Substitutions in an antibody Fv against a cupin domain

The site on this cupin domain-containing protein from Actinomycetes posed a mixed chemical problem. Its strands and loops placed acidic and basic side chains among nonpolar ones and exposed backbone, and any polar group that a binder covered would have to give up its water. Every structure and binding outcome here was predicted by computation, and none was measured.

Target sequence: MTHHVIRRAADATFAVPPQLPYGSTGFTRRTVVDEEDGSVHTGFGVCELTPDGAIGAHVHSYEESFHLLAGTVILDTPEGSYLLEEGDYGLLPTGVPHAWRGAGDTAARWADMLAPV

Starting Fv, numbered sequentially along each chain: VH: DVQLQESGPSLVKPSQTLSLTCSVTGDSITNDRWSWIRKFPGNRLEYMGYVENETFIVYNPSLKSRISITRDTSKNQYYLDLNSVTTEDTATYYCANLNKPYWGQGTLVTVSA VL: DIVLTQSPATLSVTPGNSVSLSCRASQSIRKFLHWYQQKSHESPRLLIKAATTLVSGIPSRFSGSGSGTDFTLSINSVETEDFGMYFCQQYLTINLTFGGGTKLEIK

The two are predicted to dock like this:
Amino acid sequence: MTHHVIRRAADATFAVPPQLPYGSTGFTRRTVVDEEDGSVHTGFGVCELTPDGAIGAHVHSYEESFHLLAGTVILDTPEGSYLLEEGDYGLLPTGVPHAWRGAGDTAARWADMLAPV
Amino acid sequence: DVQLQESGPSLVKPSQTLSLTCSVTGDSITNDRWSWIRKFPGNRLEYMGYVENETFIVYNPSLKSRISITRDTSKNQYYLDLNSVTTEDTATYYCANLNKPYWGQGTLVTVSA
Amino acid sequence: DIVLTQSPATLSVTPGNSVSLSCRASQSIRKFLHWYQQKSHESPRLLIKAATTLVSGIPSRFSGSGSGTDFTLSINSVETEDFGMYFCQQYLTINLTFGGGTKLEIK
């Protein structure tokens, strides 16, 4: 990337990702920055999960950092389940199995930051 | 209609491995969490664990040293193996998907010499 | 593990009367609790999901209340088909746990 990139929240749309873990429902993601914008190392997006939705169990080859922006969501790992609320944050290292479950009365929304892309 | 059907032996000797099969029709086991639950004499239910995929399998900690839950997506079946059984493992075993939910009819397995 | 304690263990009731069954969690599980009914020789049947939501097809005489650690299943005007076992189940954690059950029987 040889030029900075600015995106406005009003111009973004959430869509069902083209590839989802099996068992995923009620999940959409807005890609904010990735390799299509010329990013070499990182991706950034905003995720949304309905209260009855789920992201099926999976692993990935990148690290994922996350920060809850709104609502509540449950993160399941082999070591336990974590009920996450607005402001909570964390890191999922490469190779750590995890899944997400909707919770609460409204959709959960969180930012995720991925490296490498 | 979705159906879950347990199959396997109704009698197992102590110290052997209890092996059960859940055959699923009407839905694909590649989706969601597929569980084993057992009901003891006296009506207590115990969640044994589930398989979601080959990298995410969860076991009840009290059983973790002797339980295995696996699947074969080509047959749309998933399996329970419980090693080193004792008479205290006598129970009705259910396969289930608790998210839908779906339950099998249950199969009584007696552990007896 | 999250322990669910159900009381009473047995509840005798004359059909037409109303009853309440208790489930207490060892820690807050918010509303992540289901109620099941199991009649003799049948598989468990989901009655109430998420502590308070009546499942489609379940009679309206069943209702659920509570959050956090204390939960109640209520049956208004018990009918003869309601006798059997009732279980609560938490799903906050992936290590799911059930209560010990309450047997509802005819007085």
């Amino acid at each position: 990337m040889t030029h900075h990139v600015i995106r406005r929240a009003a111009d973004a749309t959430f869509a069902v990702p083209p590839q989802l873990p099996y068992g995923s429902t009620g999940f959409t993601r807005r890609t904010v920055v990735d390799e299509e914008d010329g990013s070499v190392h990182t991706g950034f997006g905003v995720c949304e999960l309905t209260p009855d939705g789920a992201i099926g169990a999976h692993v990935h080859s990148y690290e994922e950092s996350f920060h809850l922006l709104a609502g509540t969501v449950i993160l399941d790992t082999p070591e336990g389940s974590y009920l996450l609320e607005e402001g909570d944050y964390g890191l999922l290292p490469t190779g750590v199995p995890h899944a997400w479950r909707g919770a609460g009365d409204t959709a959960a929304r969180w930012a995720d930051m991925l490296a490498p892309v | 209609d979705v159906q879950l059907q347990e199959s396997g032996p109704s009698l197992v000797k102590p110290s052997q491995t209890l092996s059960l099969t859940c055959s699923v029709t009407g839905d694909s086991i590649t989706n969601d969490r597929w569980s084993w639950i057992r009901k003891f004499p006296g009506n207590r239910l115990e969640y044994m664990g589930y398989v979601e995929n080959e990298t995410f399998i969860v076991y009840n900690p009290s059983l973790k040293s002797r339980i295995s839950i696996t699947r074969d997506t080509s047959k749309n079946q998933y399996y329970l193996d419980l090693n080193s059984v004792t008479t205290e493992d006598t129970a009705t075993y259910y396969c289930a998907n608790l998210n839908k939910p779906y339950w099998g009819q249950g199969t009584l397995v007696t552990v007896s010499a | 593990d999250i322990v669910l304690t159900q009381s009473p263990a047995t509840l005798s009731v004359t059909p037409g009367n109303s009853v309440s069954l208790s489930c207490r969690a060892s820690q807050s599980i918010r509303k992540f609790l289901h109620w099941y009914q199991q009649k003799s020789h049948e598989s468990p049947r989901l009655l109430i999901k998420a502590a308070t939501t009546l499942v489609s097809g379940i009679p309206s005489r069943f209702s659920g209340s509570g959050s956090g650690t204390d939960f109640t299943l209520s049956i208004n005007s018990v009918e003869t088909e309601d006798f059997g076992m009732y279980f609560c189940q938490q799903y906050l954690t992936i290590n799911l746990t059930f209560g010990g059950g309450t047997k509802l029987e005819i007085k």

Each round modified the template, meaning the best design so far.

Round 1 tried heavy-chain Glu52→Thr. The glutamate lay against target Ala57 and hydrogen-bonded to its backbone. Introducing threonine brought a steep decline in predicted binding. No reliable complex emerged, perhaps because threonine was too short to reach that backbone.

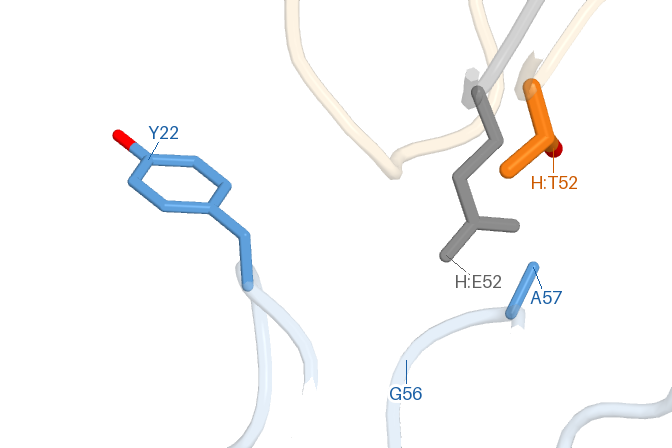
Heavy-chain Glu52→Thr near target Tyr22, Gly56 and Ala57, with the old side chain gray, the new one orange and target residues blue. The close-ups each come from a single predicted structure, whose polar contacts are dashed; the description keeps to bonds found in a majority of the models.

Round 2 paired heavy-chain Asn31→Ser with light-chain Leu92→Val. Asn31 grazed target Tyr22 and Gly23, while the Leu92 backbone hydrogen-bonded to target Arg101. Modelled in complex, the variant seemed a weaker binder. Serine settled against Tyr22 and valine kept the bond, so the contacts left the decline unexplained.

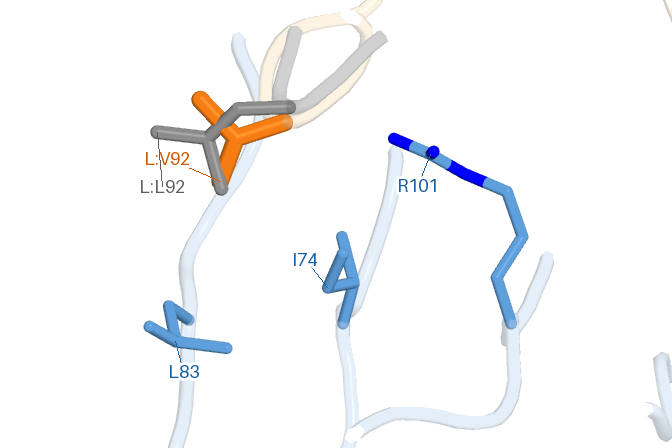
Light-chain Leu92→Val near target Ile74, Leu83 and Arg101.

Round 3 combined heavy-chain Glu52→Gln, at the target Ala57 contact, with light-chain Phe32→Leu, where the ring covered target Ile74, Leu83 and Ala103. According to the model, the pair decreased binding. Glutamine still touched Ala57, but both it and heavy-chain Asn53 lacked the former hydrogen bonds there, and leucine reached only Ala103. Either substitution could have been responsible.

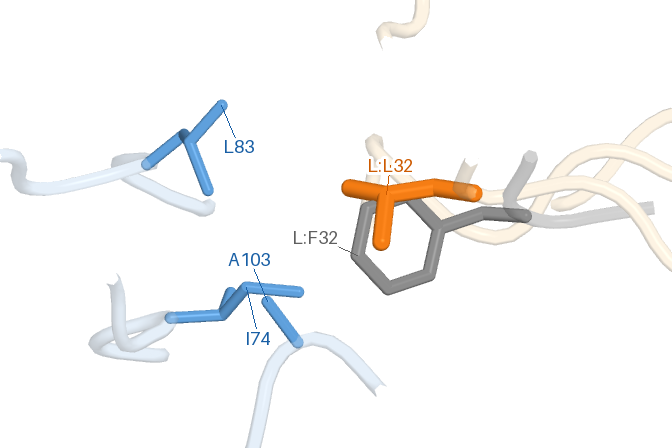
Light-chain Phe32→Leu near target Ile74, Leu83 and Ala103.

Round 4 joined heavy-chain Asn31→Ser, beside target Tyr22, to light-chain Ile94→Glu. Ile94 rested on target Asp76, with its backbone hydrogen-bonded to target Ser81. This form was predicted to perform far worse than the template. It could not be placed reliably, possibly because the new carboxylate repelled Asp76.

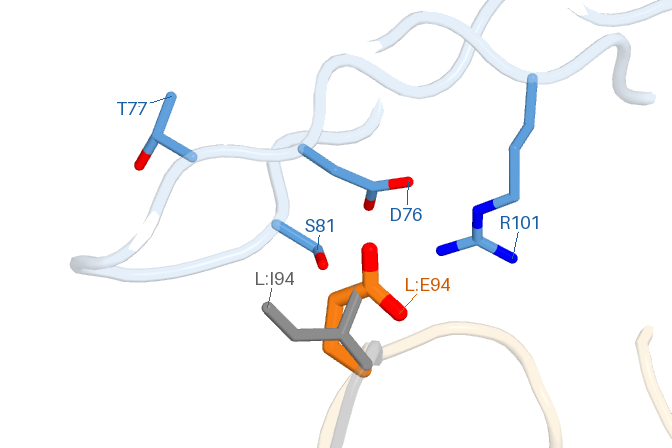
Light-chain Ile94→Glu near target Asp76, Thr77, Ser81 and Arg101.

Round 5 tested heavy-chain Glu52→Leu, again replacing a hydrogen-bond partner of target Ala57. With leucine came a large drop in computed binding. No dependable pose was found, suggesting that nonpolar bulk could not replace the polar contact.

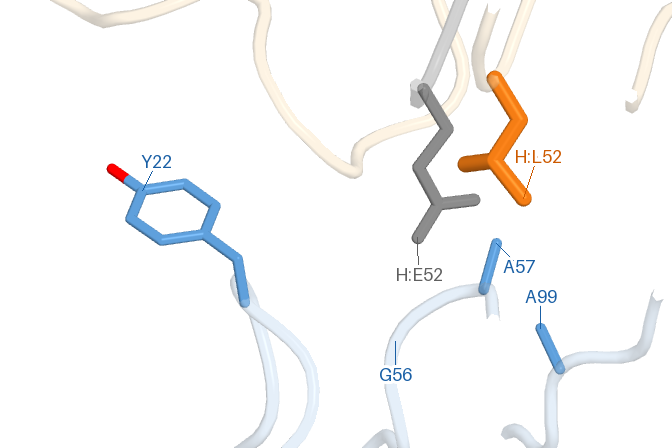
Heavy-chain Glu52→Leu near target Tyr22, Gly56, Ala57 and Ala99.

Round 6 made light-chain Arg30→His and Phe32→Met. Arg30 touched target Leu83 and formed a salt bridge with target Glu85, while Phe32 covered target Ile74, Leu83 and Ala103. The modelled variant seemed about as good a binder as the template, which was retained. Histidine kept Leu83 without the bridge, and methionine kept Ile74 and Ala103, so the bridge appeared dispensable.

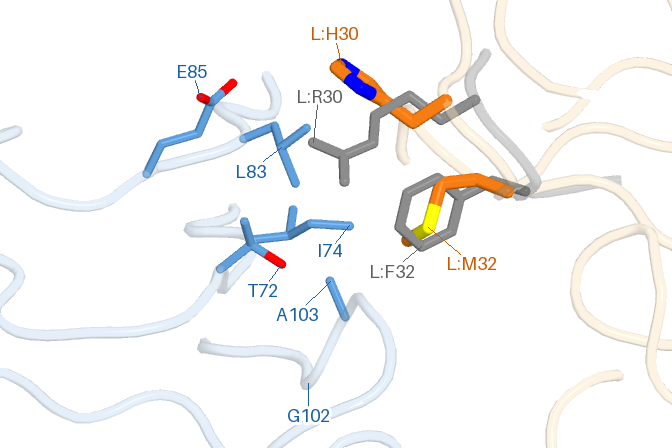
Light-chain Arg30→His and Phe32→Met near target Ile74, Leu83, Glu85 and Ala103.

Round 7 made heavy-chain Arg33→Ser and Asn53→Gln. Arg33 formed a salt bridge with target Asp76, close to the like charge of target Arg101, and Asn53 hydrogen-bonded to the target Ala57 backbone. In the model, these substitutions sharply decreased binding. No trustworthy complex remained. Losing the bridge or lengthening the amide could each have disrupted the fit.

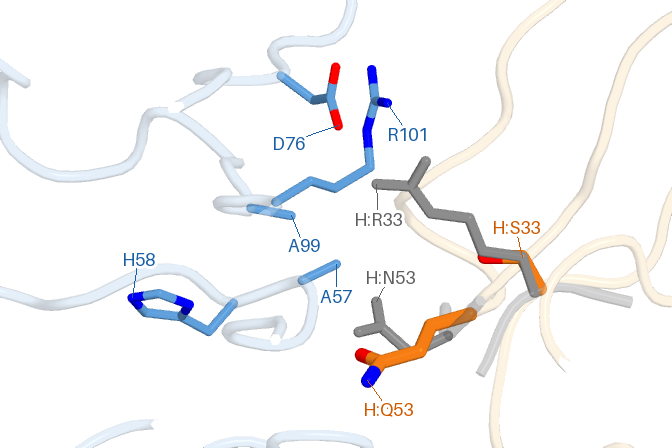
Heavy-chain Arg33→Ser and Asn53→Gln near target Ala57, Asp76 and Arg101.

Round 8 combined heavy-chain Asn31→Ser with light-chain Arg30→Leu. The asparagine skimmed target Tyr22 and Gly23, and the arginine engaged target Leu83 and Glu85. This form was predicted to outperform the template and replaced it. Serine lay against Tyr22 and leucine against Leu83, although the Glu85 bridge and the heavy-chain Asn53 hydrogen bond were lost. Better packing may have outweighed those losses, but neither substitution was tested alone.

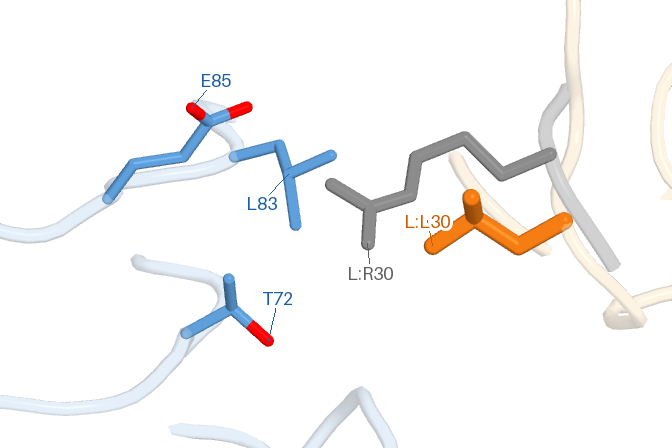
Light-chain Arg30→Leu near target Thr72, Leu83 and Glu85.

Round 9 tried heavy-chain Thr30→Ile and light-chain Asn95→Phe, where neither original residue touched the target consistently. Introducing both gave an improvement in predicted binding, and they entered the template. Isoleucine met target Tyr22, phenylalanine met target Glu79, and heavy-chain Asn53 regained its bond to target Ala57. Together, the nonpolar side chains probably enlarged the buried surface.

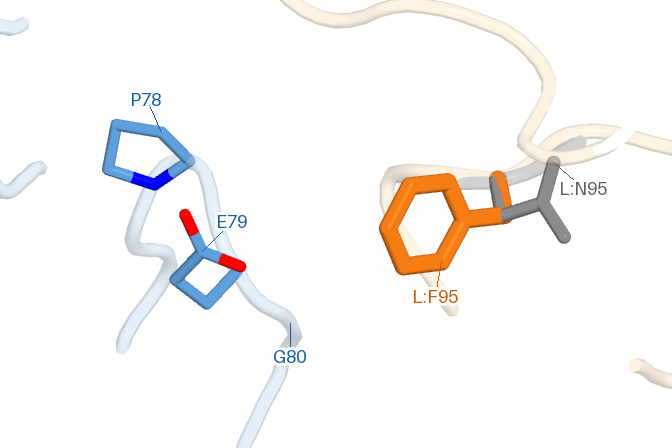
Light-chain Asn95→Phe near target Pro78, Glu79 and Gly80.

Round 10 tested heavy-chain Phe56→Ile. The ring nestled among target Ala57, Asp76, Thr77, Pro78, Pro97 and His98. Modelled with the target, the variant seemed a much weaker binder. Its placement was uncertain, and a smaller, branched side chain presumably could not span this broad patch.

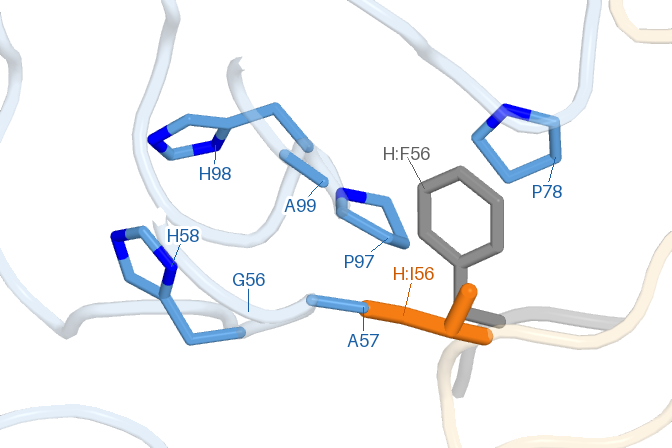
Heavy-chain Phe56→Ile, overlaid on the template's pose, near target Ala57, Pro78, Pro97 and His98.

Round 11 paired heavy-chain Phe56→Val, in that same patch, with light-chain Ile94→Val. Ile94 by now contacted target Asp76, Pro78 and Gly80 as well as bonding to Ser81. According to the model, binding decreased greatly. There was no convincing pose. Given round 10, losing the ring probably sufficed, leaving the light-chain effect unknown.

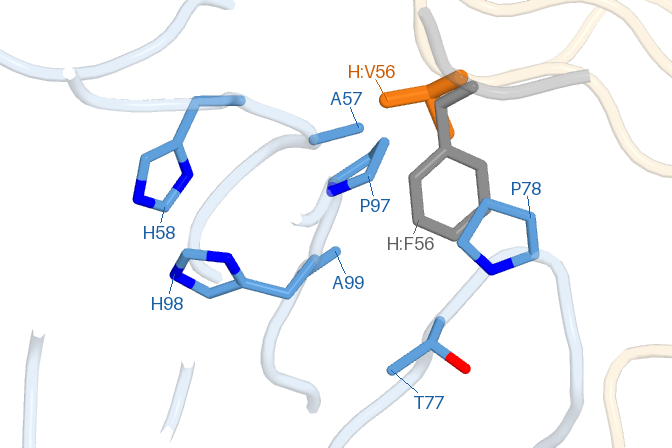
Heavy-chain Phe56→Val, overlaid on the template's pose, near target Ala57, Thr77, Pro97 and His98.

Round 12 made heavy-chain Arg33→Ile and Thr55→Pro. Arg33 paired with target Asp76, and Thr55 leaned on target Val59. This form fared far worse than the template in prediction and had no well-defined pose. As in round 7, the positive charge was gone, although proline might also have distorted the loop.

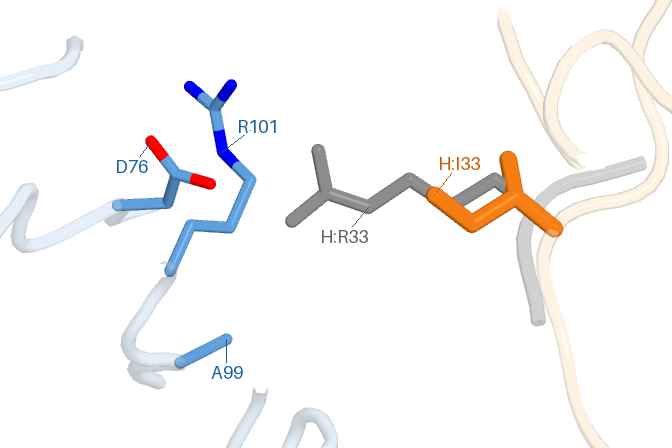
Heavy-chain Arg33→Ile, overlaid on the template's pose, near target Asp76, Ala99 and Arg101.

Round 13 combined heavy-chain Phe56→Trp with light-chain Ile94→Leu. Both original residues bordered target Asp76 and Pro78. Introducing the pair produced a decline in expected binding. Tryptophan kept the ring's contacts and added target Ala99, but leucine lost target Pro78 and Gly80. Heavy-chain Ile30 also left target Tyr22, and heavy-chain Arg33 lost its Asp76 bridge and its proximity to target Arg101. The altered shapes may have shifted the Fv.

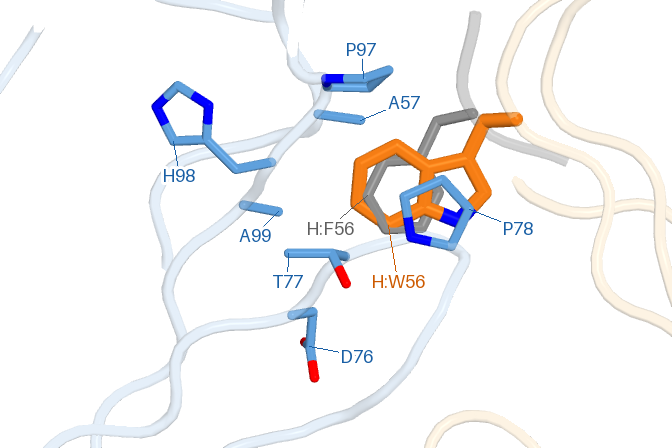
Heavy-chain Phe56→Trp near target Ala57, Asp76, Pro97, His98 and Ala99.

Round 14 tried heavy-chain Ser31→Gly and light-chain Leu30→Arg, replacing residues that touched target Tyr22 and Leu83, respectively. The modelled variant seemed little different as a binder, so the template stood. Glycine only brushed Tyr22, while arginine kept Leu83 and restored the bridge to target Glu85. The effects may have cancelled, or both may have been small.

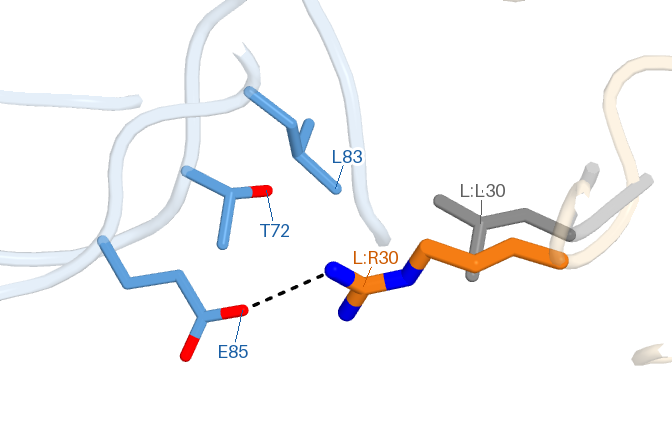
Light-chain Leu30→Arg near target Thr72, Leu83 and Glu85.

Round 15 tested light-chain Tyr91→Asp. The tyrosine's backbone hydrogen-bonded to target Arg101. According to the model, the substitution increased binding, and it was kept. Aspartate made the same backbone bond, so the contacts did not explain the gain. A negative charge near Arg101 may have supplied longer-range attraction.

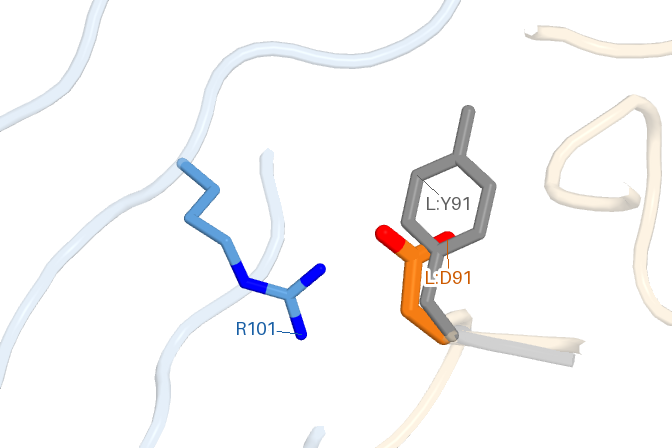
Light-chain Tyr91→Asp near target Arg101.

The round 15 design was the best overall and was predicted to bind far better than the starting Fv. It carried heavy-chain Thr30→Ile and Asn31→Ser with light-chain Arg30→Leu, Tyr91→Asp and Asn95→Phe.

Final sequence: VH: DVQLQESGPSLVKPSQTLSLTCSVTGDSIISDRWSWIRKFPGNRLEYMGYVENETFIVYNPSLKSRISITRDTSKNQYYLDLNSVTTEDTATYYCANLNKPYWGQGTLVTVSA VL: DIVLTQSPATLSVTPGNSVSLSCRASQSILKFLHWYQQKSHESPRLLIKAATTLVSGIPSRFSGSGSGTDFTLSINSVETEDFGMYFCQQDLTIFLTFGGGTKLEIK

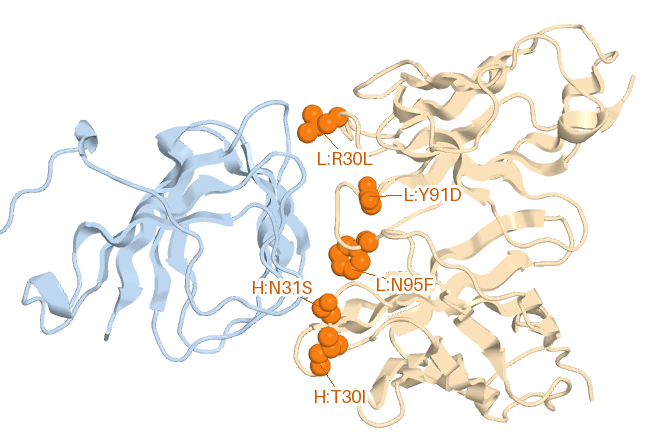
The final complex, with the target pale blue, the Fv pale orange and side chains that differ from the start as orange spheres.

The predictions favored a heavy-chain core with Glu52 and Asn53 hydrogen-bonding to the target Ala57 backbone, Arg33 pairing with target Asp76, and the Phe56 ring spread over the patch around target Pro97 and His98. Single substitutions supported Glu52 and Phe56, whereas Arg33 and Asn53 were changed only in pairs. On the light chain, they favored acidic Asp91 near target Arg101 and, less certainly, nonpolar Ile94 over target Asp76, Pro78 and Gly80.

Around that core, paired substitutions favored packing by heavy-chain Ile30 and Ser31 on target Tyr22, light-chain Leu30 on target Leu83, and light-chain Phe95 on target Glu79. A salt bridge to target Glu85 seemed optional. The predictions argued against short or nonpolar residues at heavy-chain 52 and smaller aliphatic ones at heavy-chain 56, and more tentatively against removing the charge at heavy-chain 33 or placing an acid at light-chain 94.